# Mutating a minibinder against a Bacteroidales lipocalin-like protein

The target is a lipocalin-like domain-containing protein from Bacteroidales, and the sequence used here may be just one domain of it.

Target sequence: MNFKGSHVLLLFFLSNLLFLSCSDDKDILKLDAESLKQTSWSGQHIESYNGGENVLYSEVGIIFYTTETGRYDLKYETDVDPSITEFEYFVDGKLLFIKNNISLGGYWLLIEKSKDKMVLEQSSGGEYSYKATLILERRH

The binding site spans β-strands and neighbouring loops. It offers aromatic side chains, including Y49, F90, F97, Y107, Y128 and Y130, along with a stretch from K99 to G106 whose backbone is available for hydrogen bonding.

The binder is a 91-residue minibinder that meets this site with helices, loops and two strands.

Starting binder sequence: DEELEEKILKIVKEEFRKRLKDLYKEMSEEMKEIIEENMKEEIKLALELAKKYPGLNKIAIPVILPPEVVEMGGLKSPKQVFEVDLEEVEQ

This is the structural model for those sequences.
């Protein structure tokens, strides 16, 4: 038995565990409409524009009713009551496209996902550097 | 390609004027030009995404308003999203 060999195997094993974790993150980082349907989420909607000089916070709830439809509510800090919007959507890989919608409408990219959490990001190019983030936790 | 972009631009400009009628009247010509250039850029990006997802028959055009326009209109968010049906445009 080689004492140096045991240390090398342990370090190699730990390194491989880190790589497996990164690889698993890639496999998890997908949206699937069958998994989304009949789920409910709540969290924050954060918008940044004008080079980050303007930041807006709103509370968000999202319910995915079917593989193609859902409802969300948004409440900005200055709102008395949330606005409520029904929407159509589709997903493909990391992409969430929300249709028929002014507030959360457009293309969202999944950047983090676990059993009970999703983080999606939207950006628009050009001079004003718009970025929006949805930080969502699963409701049960 | 350029013909499609121009058709979509016309639709988005018309819907912008309808949705934001009073704000549009208050904007300077310089502000309108800045917003139009943003529209053109966003339309190109949306069409590029639509090529990657060929089953997608509707696209979303996110128009980001300048901070001055947001303030002028008393808006909460700079984002104005316009939806376009590609099947109707491509006829």
């Amino acid at each position: 038995m080689n004492f140096k060999g045991s240390h090398v195997l342990l370090l190699f094993f730990l390194s491989n565990l880190l790589f497996l974790s990164c690889s698993d993150d890639k496999d998890i980082l997908k949206l699937d409409a069958e998994s989304l349907k009949q789920t409910s989420w709540s969290g924050q909607h954060i918008e940044s524009y004008n080079g980050g000089e303007n930041v807006l916070y709103s509370e968000v709830g999202i319910i995915f009713y079917t593989t193609e439809t859902g409802r969300y509510d948004l409440k900005y800090e200055t709102d008395v009551d949330p606005s409520i919007t029904e929407f159509e959507y589709f997903v493909d890989g990391k992409l969430l496209f929300i249709k028929n919608n002014i507030s959360l409408g457009g293309y969202w990219l999944l950047i983090e996902k676990s059993k009970d959490k999703m983080v999606l990001e939207q950006s628009s190019g050009g001079e004003y550097s718009y970025k929006a983030t949805l930080i969502l936790e699963r409701r049960h | 390609d350029e013909e499609l972009e121009e058709k979509i631009l016309k639709i988005v400009k018309e819907e912008f004027r309808k949705r934001l009628k009073d704000l549009y009247k208050e904007m300077s010509e310089e502000m309108k030009e800045i917003i139009e250039e943003n529209m053109k850029e966003e339309i190109k990006l949306a069409l590029e995404l639509a090529k990657k997802y060929p089953g997608l028959n509707k696209i979303a055009i996110p128009v980001i308003l300048p901070p001055e326009v947001v303030e002028m209109g008393g808006l909460k968010s700079p984002k104005q999203v316009f939806e376009v049906d590609l099947e109707e445009v491509e006829q």

Every structure and effect described here is computed, and none rests on a binding measurement. Each variant is compared with the parent, the best design up to that point. Mutations always refer to the binder.

## I64R

I64R is predicted to be strongly deleterious. In the parent, I64 on the binder's first strand packs against target S124 and Y130. With arginine there, no reliable binding pose emerges, so its contacts cannot be described. A long, charged side chain probably cannot settle into a space suited to a compact hydrophobic one. The parent stays.

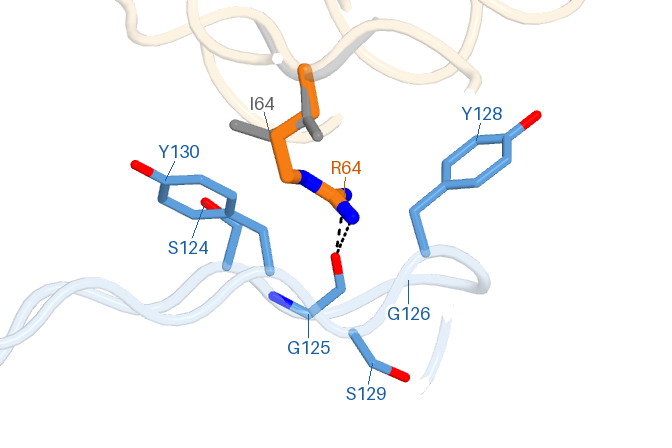
I64R near target S124, Y128 and Y130, with the old side chain in gray, the new one in orange and target residues in blue. Here and below, any dashes link polar atoms that lie close in one sampled model; a bond that most other predictions lack is treated as absent in the text.

## V81T

Predicted affinity is essentially unchanged by V81T, which is not kept. V81, on the binder's second strand, packs against target I102 and G105. Threonine only grazes these and nearby N100 and N101. It keeps valine's branched shape while replacing a methyl with a hydroxyl, which this partly polar loop seems to tolerate.

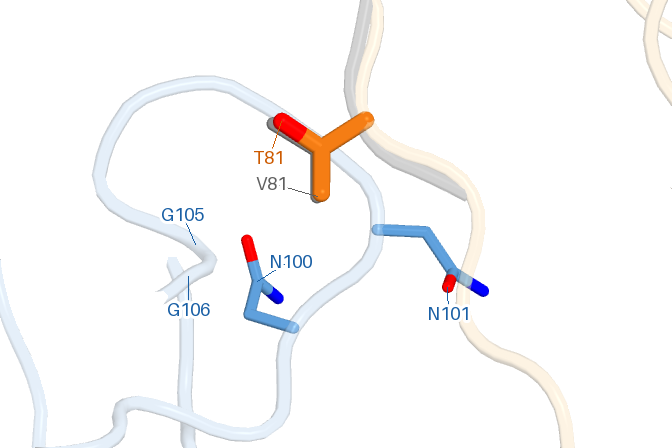
V81T beside target N100, N101, G105 and G106, with the old binder overlaid on the new pose.

## A60F

A60F is predicted to be neutral. A60, on the first strand, rests against target F97. Phenylalanine keeps that contact and reaches target K99, N100 and N101, while binder I34 loses its packing on target Y128. There is evidently room for a ring, but the wider contact brings no net gain, and the parent is unchanged.

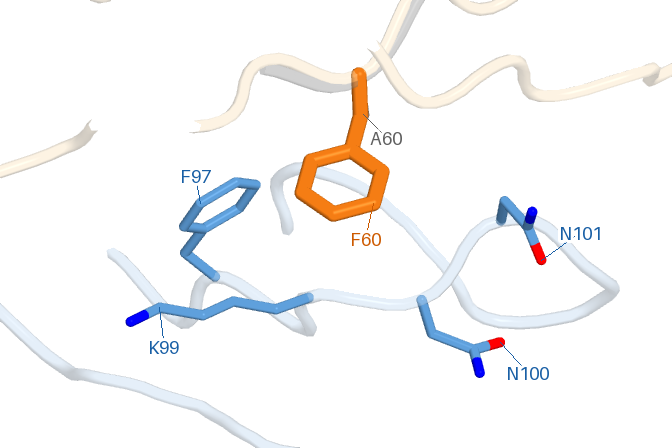
A60F with target F97, K99, N100 and N101, the old binder superimposed on the new pose.

## L56I and V81S

With L56I and V81S together, the modelled interface deteriorates. Binder L56 sits in a loop and packs on target F90 and F97, whereas isoleucine reaches only F90. Serine at 81 touches target N101 and I102 in place of I102 and G105. Binder E83 gains contact with N101, but binder A60 also comes away from F97.

Reduced cover of F97 is a plausible cause, although the two mutations cannot be judged separately. Both are dropped.

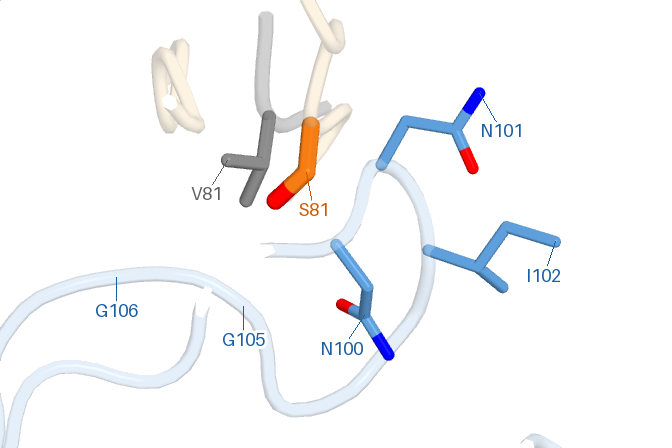
V81S among target N100, N101, I102, G105 and G106.

## K76L

K76L is expected neither to help nor to hurt. The binder's loop residue K76 packs on target Y76 and forms a salt bridge with target D79. Leucine keeps the packing and gives up the charge pair. The salt bridge therefore looks dispensable, perhaps because water competes well for both charges. The parent keeps its lysine.

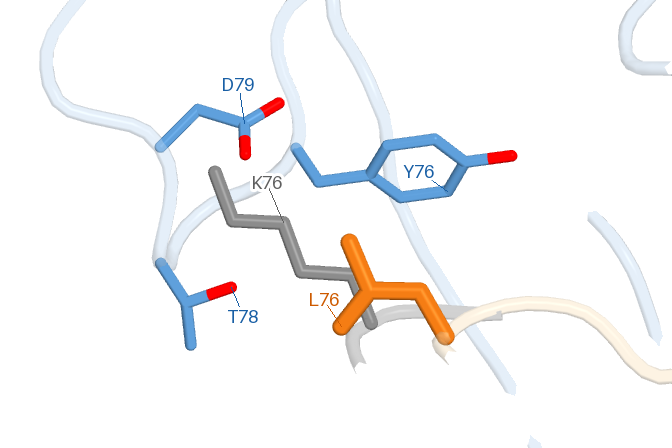
K76L next to target Y76, T78 and D79.

## A46F and P78S

Predicted affinity falls sharply when A46F is combined with P78S. A46, in the binder's third helix, only brushes target Y107, and phenylalanine finds no stable contact. Binder P78, in a loop, packs on target Y49 and Y130, while serine retains only Y49. Binder E42 gains packing on target S124, but binder P67 leaves target Y49 and binder K76 leaves target Y76.

Losing the proline may loosen the loop, or the bulky phenylalanine may displace the helix. This variant cannot distinguish the two, and neither mutation is retained.

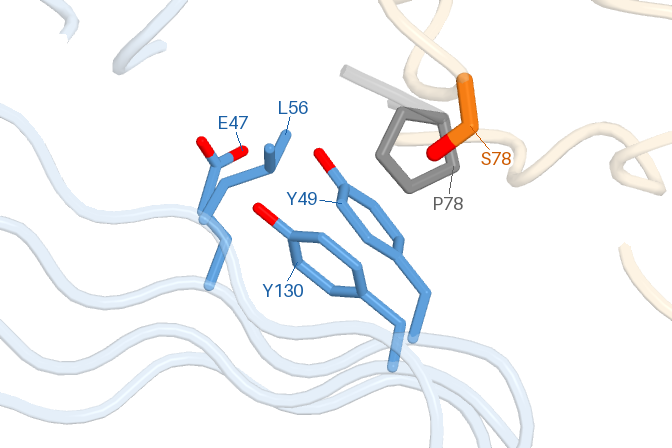
P78S with target E47, Y49, L56 and Y130.

## E41S and P67Y

The pair E41S and P67Y is predicted to be deleterious. Position 41, in the third helix, has no lasting target contact as either glutamate or serine. P67, in the fourth helix, packs on target Y49, N50 and Y128. Tyrosine instead lies against target N50 and N54, leaving both aromatic partners, and binder K76 again loses target Y76.

The visible damage centres on position 67, but E41S could also contribute. The parent stands.

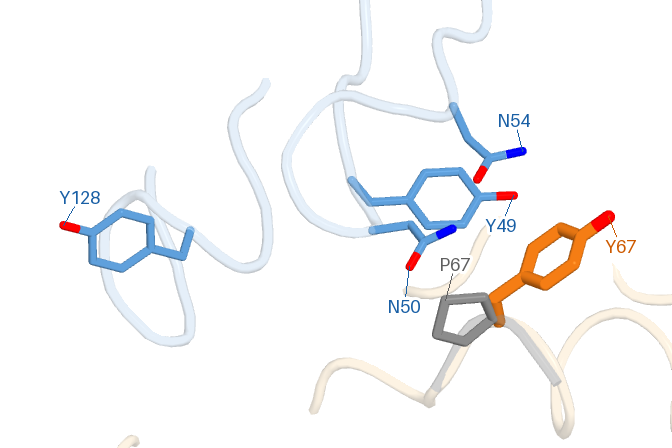
P67Y near target Y49, N50, N54 and Y128.

## E83R

E83R is expected to hurt and is rejected. On the second strand, E83 packs against target N100 and hydrogen-bonds to its backbone. Arginine shifts both interactions to target K99. A carboxylate accepts hydrogen bonds whereas arginine donates them, so the two need different backbone partners. The new arrangement also puts positive charge beside a lysine, which may explain the penalty.

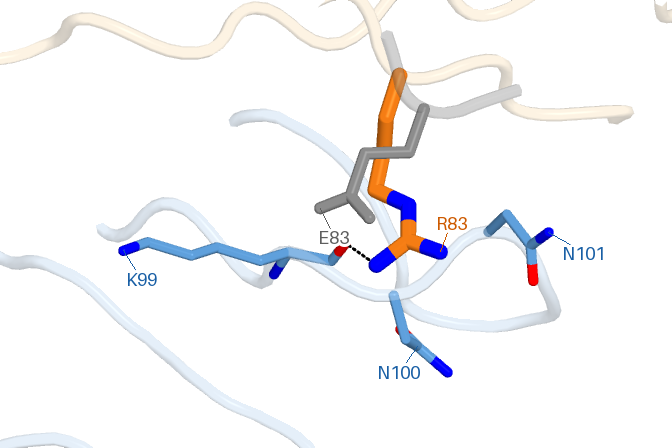
E83R alongside target K99, N100 and N101.

## A60Y

The modelled interface holds roughly steady with A60Y. Tyrosine extends the first-strand contact with target F97 to K99 and N100. Elsewhere, binder Y53 gains a hydrogen bond to target D92, and binder V81 loses its packing on target G105. Like phenylalanine, the ring fits without a net benefit, so alanine remains.

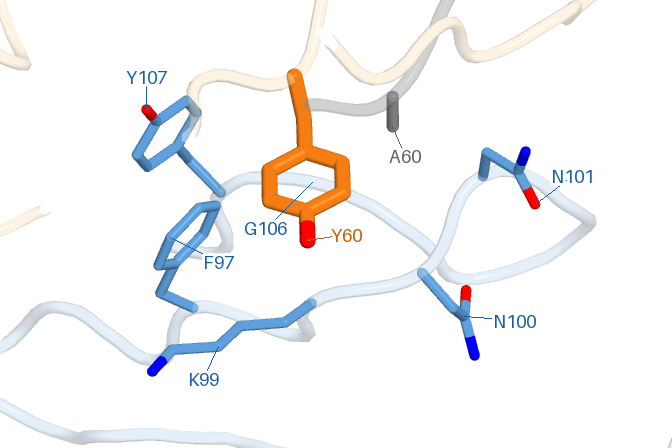
A60Y with target F97, K99, N100, N101 and Y107.

## P78L

P78L causes a large drop in predicted affinity. Leucine keeps the loop's contact with target Y49 but loses Y130, and the binding pose shifts. Binder V81 gains a backbone hydrogen bond with target N101. However, binder L56, P67 and K76 lose their packing on target F97, N50 and Y76, respectively.

This time the proline is replaced alone. Both serine and leucine miss Y130, suggesting that proline's compact ring and backbone restraint matter more than hydrophobicity alone. P78 is kept.

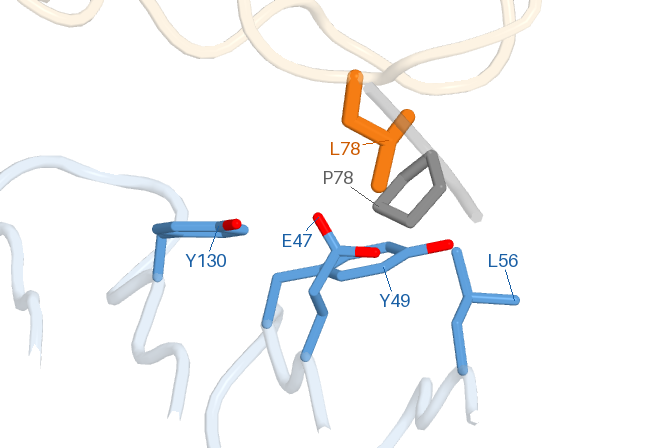
P78L beside target E47, Y49, L56 and Y130.

## L49I

L49I is predicted to be beneficial, and this variant becomes the parent. In the third helix, both leucine and isoleucine pack on target Y107, so the contacts do not explain the gain. Moving the branch closer to the backbone may simply give a better fit against the ring.

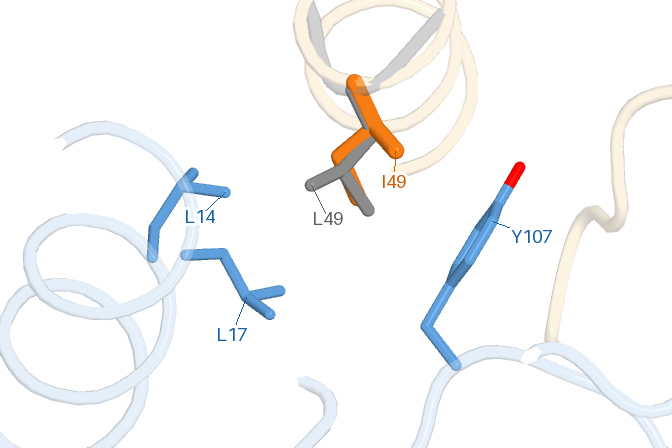
L49I with target L14, L17 and Y107, the old binder laid over the new pose.

## A60I

A60I leaves predicted affinity about where it was. In the new parent, A60 packs on target F97 and Y107 and forms a backbone hydrogen bond to Y107. Isoleucine preserves these interactions and adds target K99, N100 and G106. Binder E83 gains contact with target N101, while binder K79 loses a hydrogen bond to the target's G105 backbone. The changes may offset one another, and the mutation is not adopted.

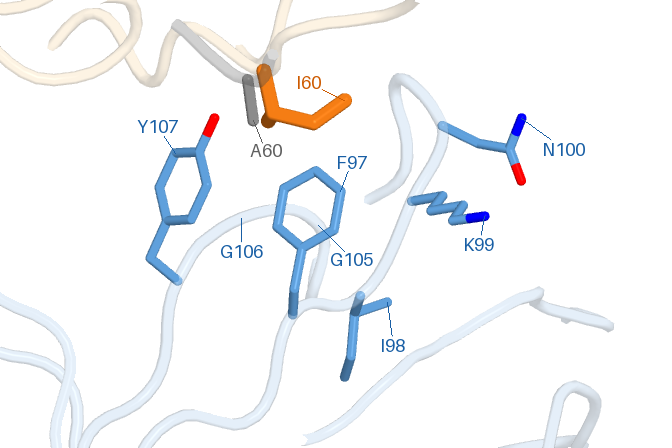
A60I among target F97, K99, N100, G106 and Y107.

## K52L

K52L is predicted to be neutral and is left behind. Binder K52, in the third helix, packs on target L17 and hydrogen-bonds to the backbone of L18, both in the target's hydrophobic N-terminal stretch. Leucine makes only glancing contact with these and with target L14. Since weakening these interactions costs nothing apparent, they probably contribute little.

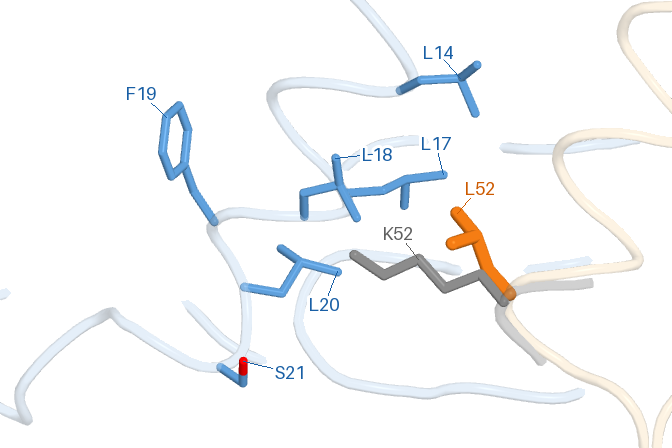
K52L near target L14, L17, L18 and F19.

## E41D

With E41D, predicted affinity falls. Binder E41 just reaches target G126 in this parent, and the shorter aspartate has no persistent contact. So faint an interaction hardly accounts for the result. Aspartate is less favourable in helices than glutamate, so the cost may lie within the binder. The outcome also cautions against blaming P67Y alone for the earlier loss with E41S. Glutamate stays.

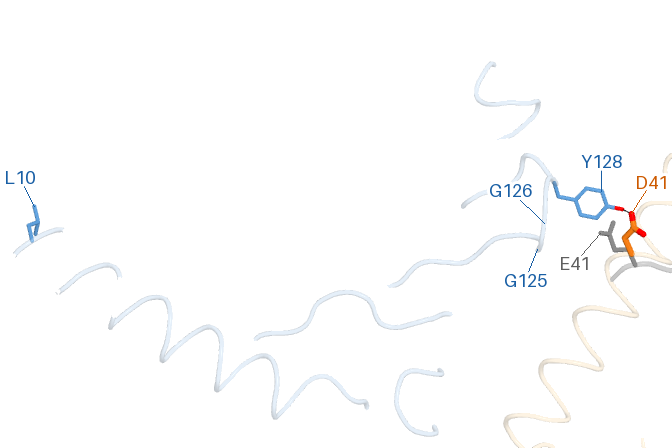
E41D with target L10, G125, G126 and Y128.

## P62V

The modelled interface improves with P62V, which joins L49I in the parent. P62, on the first strand, lightly touches target S124. Valine is similarly light in its contacts, with target G106, Q122 and S124, but binder A46 now packs on target Y107.

Valine favours β-strands and restores the backbone NH that proline lacks. The gain may therefore come from a more regular strand that seats the neighbouring helix better.

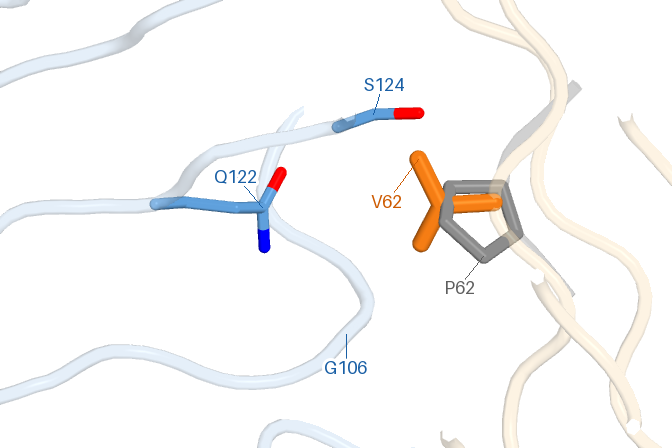
P62V facing target G106, Q122 and S124.

## Y53H and A60V

Together, Y53H and A60V are expected to help, and both are carried forward. Binder Y53, in a loop, packs on target F90, D92 and L95 and hydrogen-bonds to the target's L17 backbone. Histidine gives up L95 and L17, keeps the other packing and forms a hydrogen bond to D92. Valine at 60 retains target F97 and the backbone hydrogen bond to Y107, trading packing on Y107 for K99 and G106.

Elsewhere, binder N38 gains a hydrogen bond to target S124, and binder P67 and V81 pack on target Y49 and I102, respectively. Binder E83 loses contact with target K99. Histidine can donate a hydrogen bond to aspartate, and valine suits a strand, but neither is tested alone, so the credit belongs to the pair.

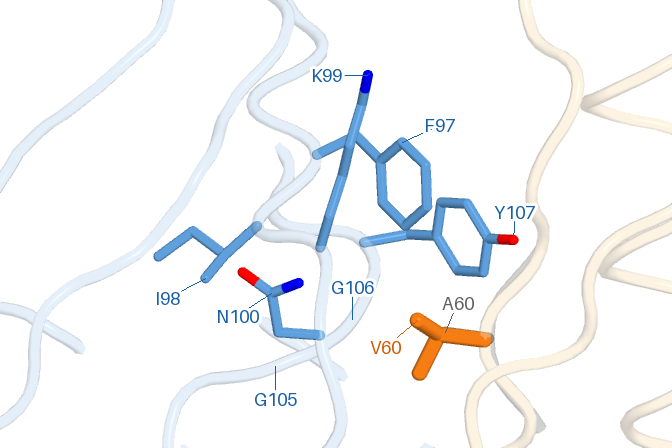
A60V with target F97, K99, G106 and Y107.

## P66L

P66L is predicted to be deleterious and is discarded. Proline and leucine at this loop position both pack on target Y128, yet binder K76 loses its contact with target Y76. As at position 78, proline may be holding the loop in a shape that positions other residues.

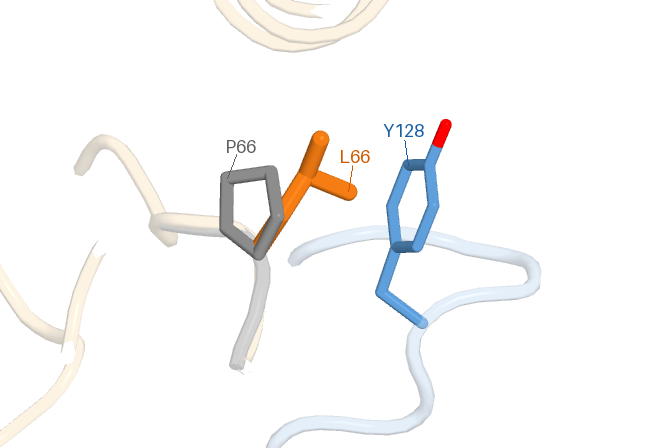
P66L against target Y128.

## What this target wants from a binder

The best design carries L49I, Y53H, A60V and P62V. Its modelled interface is confident, and its predicted affinity is far above that of the starting design.

Final binder sequence: DEELEEKILKIVKEEFRKRLKDLYKEMSEEMKEIIEENMKEEIKLALEIAKKHPGLNKIVIVVILPPEVVEMGGLKSPKQVFEVDLEEVEQ

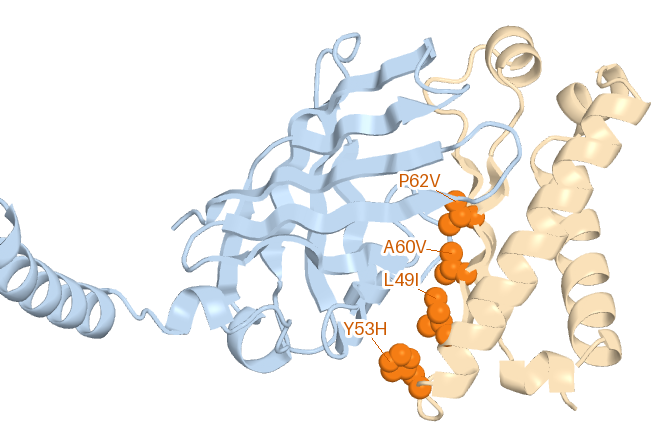
The final complex, with the target in pale blue, the binder in pale orange and side chains that differ from the start as orange spheres.

The predictions favour compact, nonpolar side chains against the target's aromatic rings. Binder I49 and A46 meet target Y107, binder L56 and V60 cover target F97, and binder I64 lies on target Y130. Binder P66, P67 and P78 pack around target Y49, Y128 and Y130, and every variant replacing one of them fares worse. At position 62, within a strand, valine is preferred to proline.

Polar contacts complete the modelled interface. Binder H53 bonds to target D92, binder N38 and E42 to target S124, and binder S77 to target E47. Binder K79 engages target Q122 and the S103 and G105 backbone, while binder E83 holds target N100. Of these, only position 83 is tested alone, and glutamate is preferred to arginine.

The predictions argue against arginine at 64 or 83, aspartate at 41, and leucine at 66 or 78. Position 60 accepts bulk, 52 and 76 accept leucine, and 81 accepts threonine, all without clear gain. Across these variants, fit and backbone shape appear to matter more than simply touching more of the target.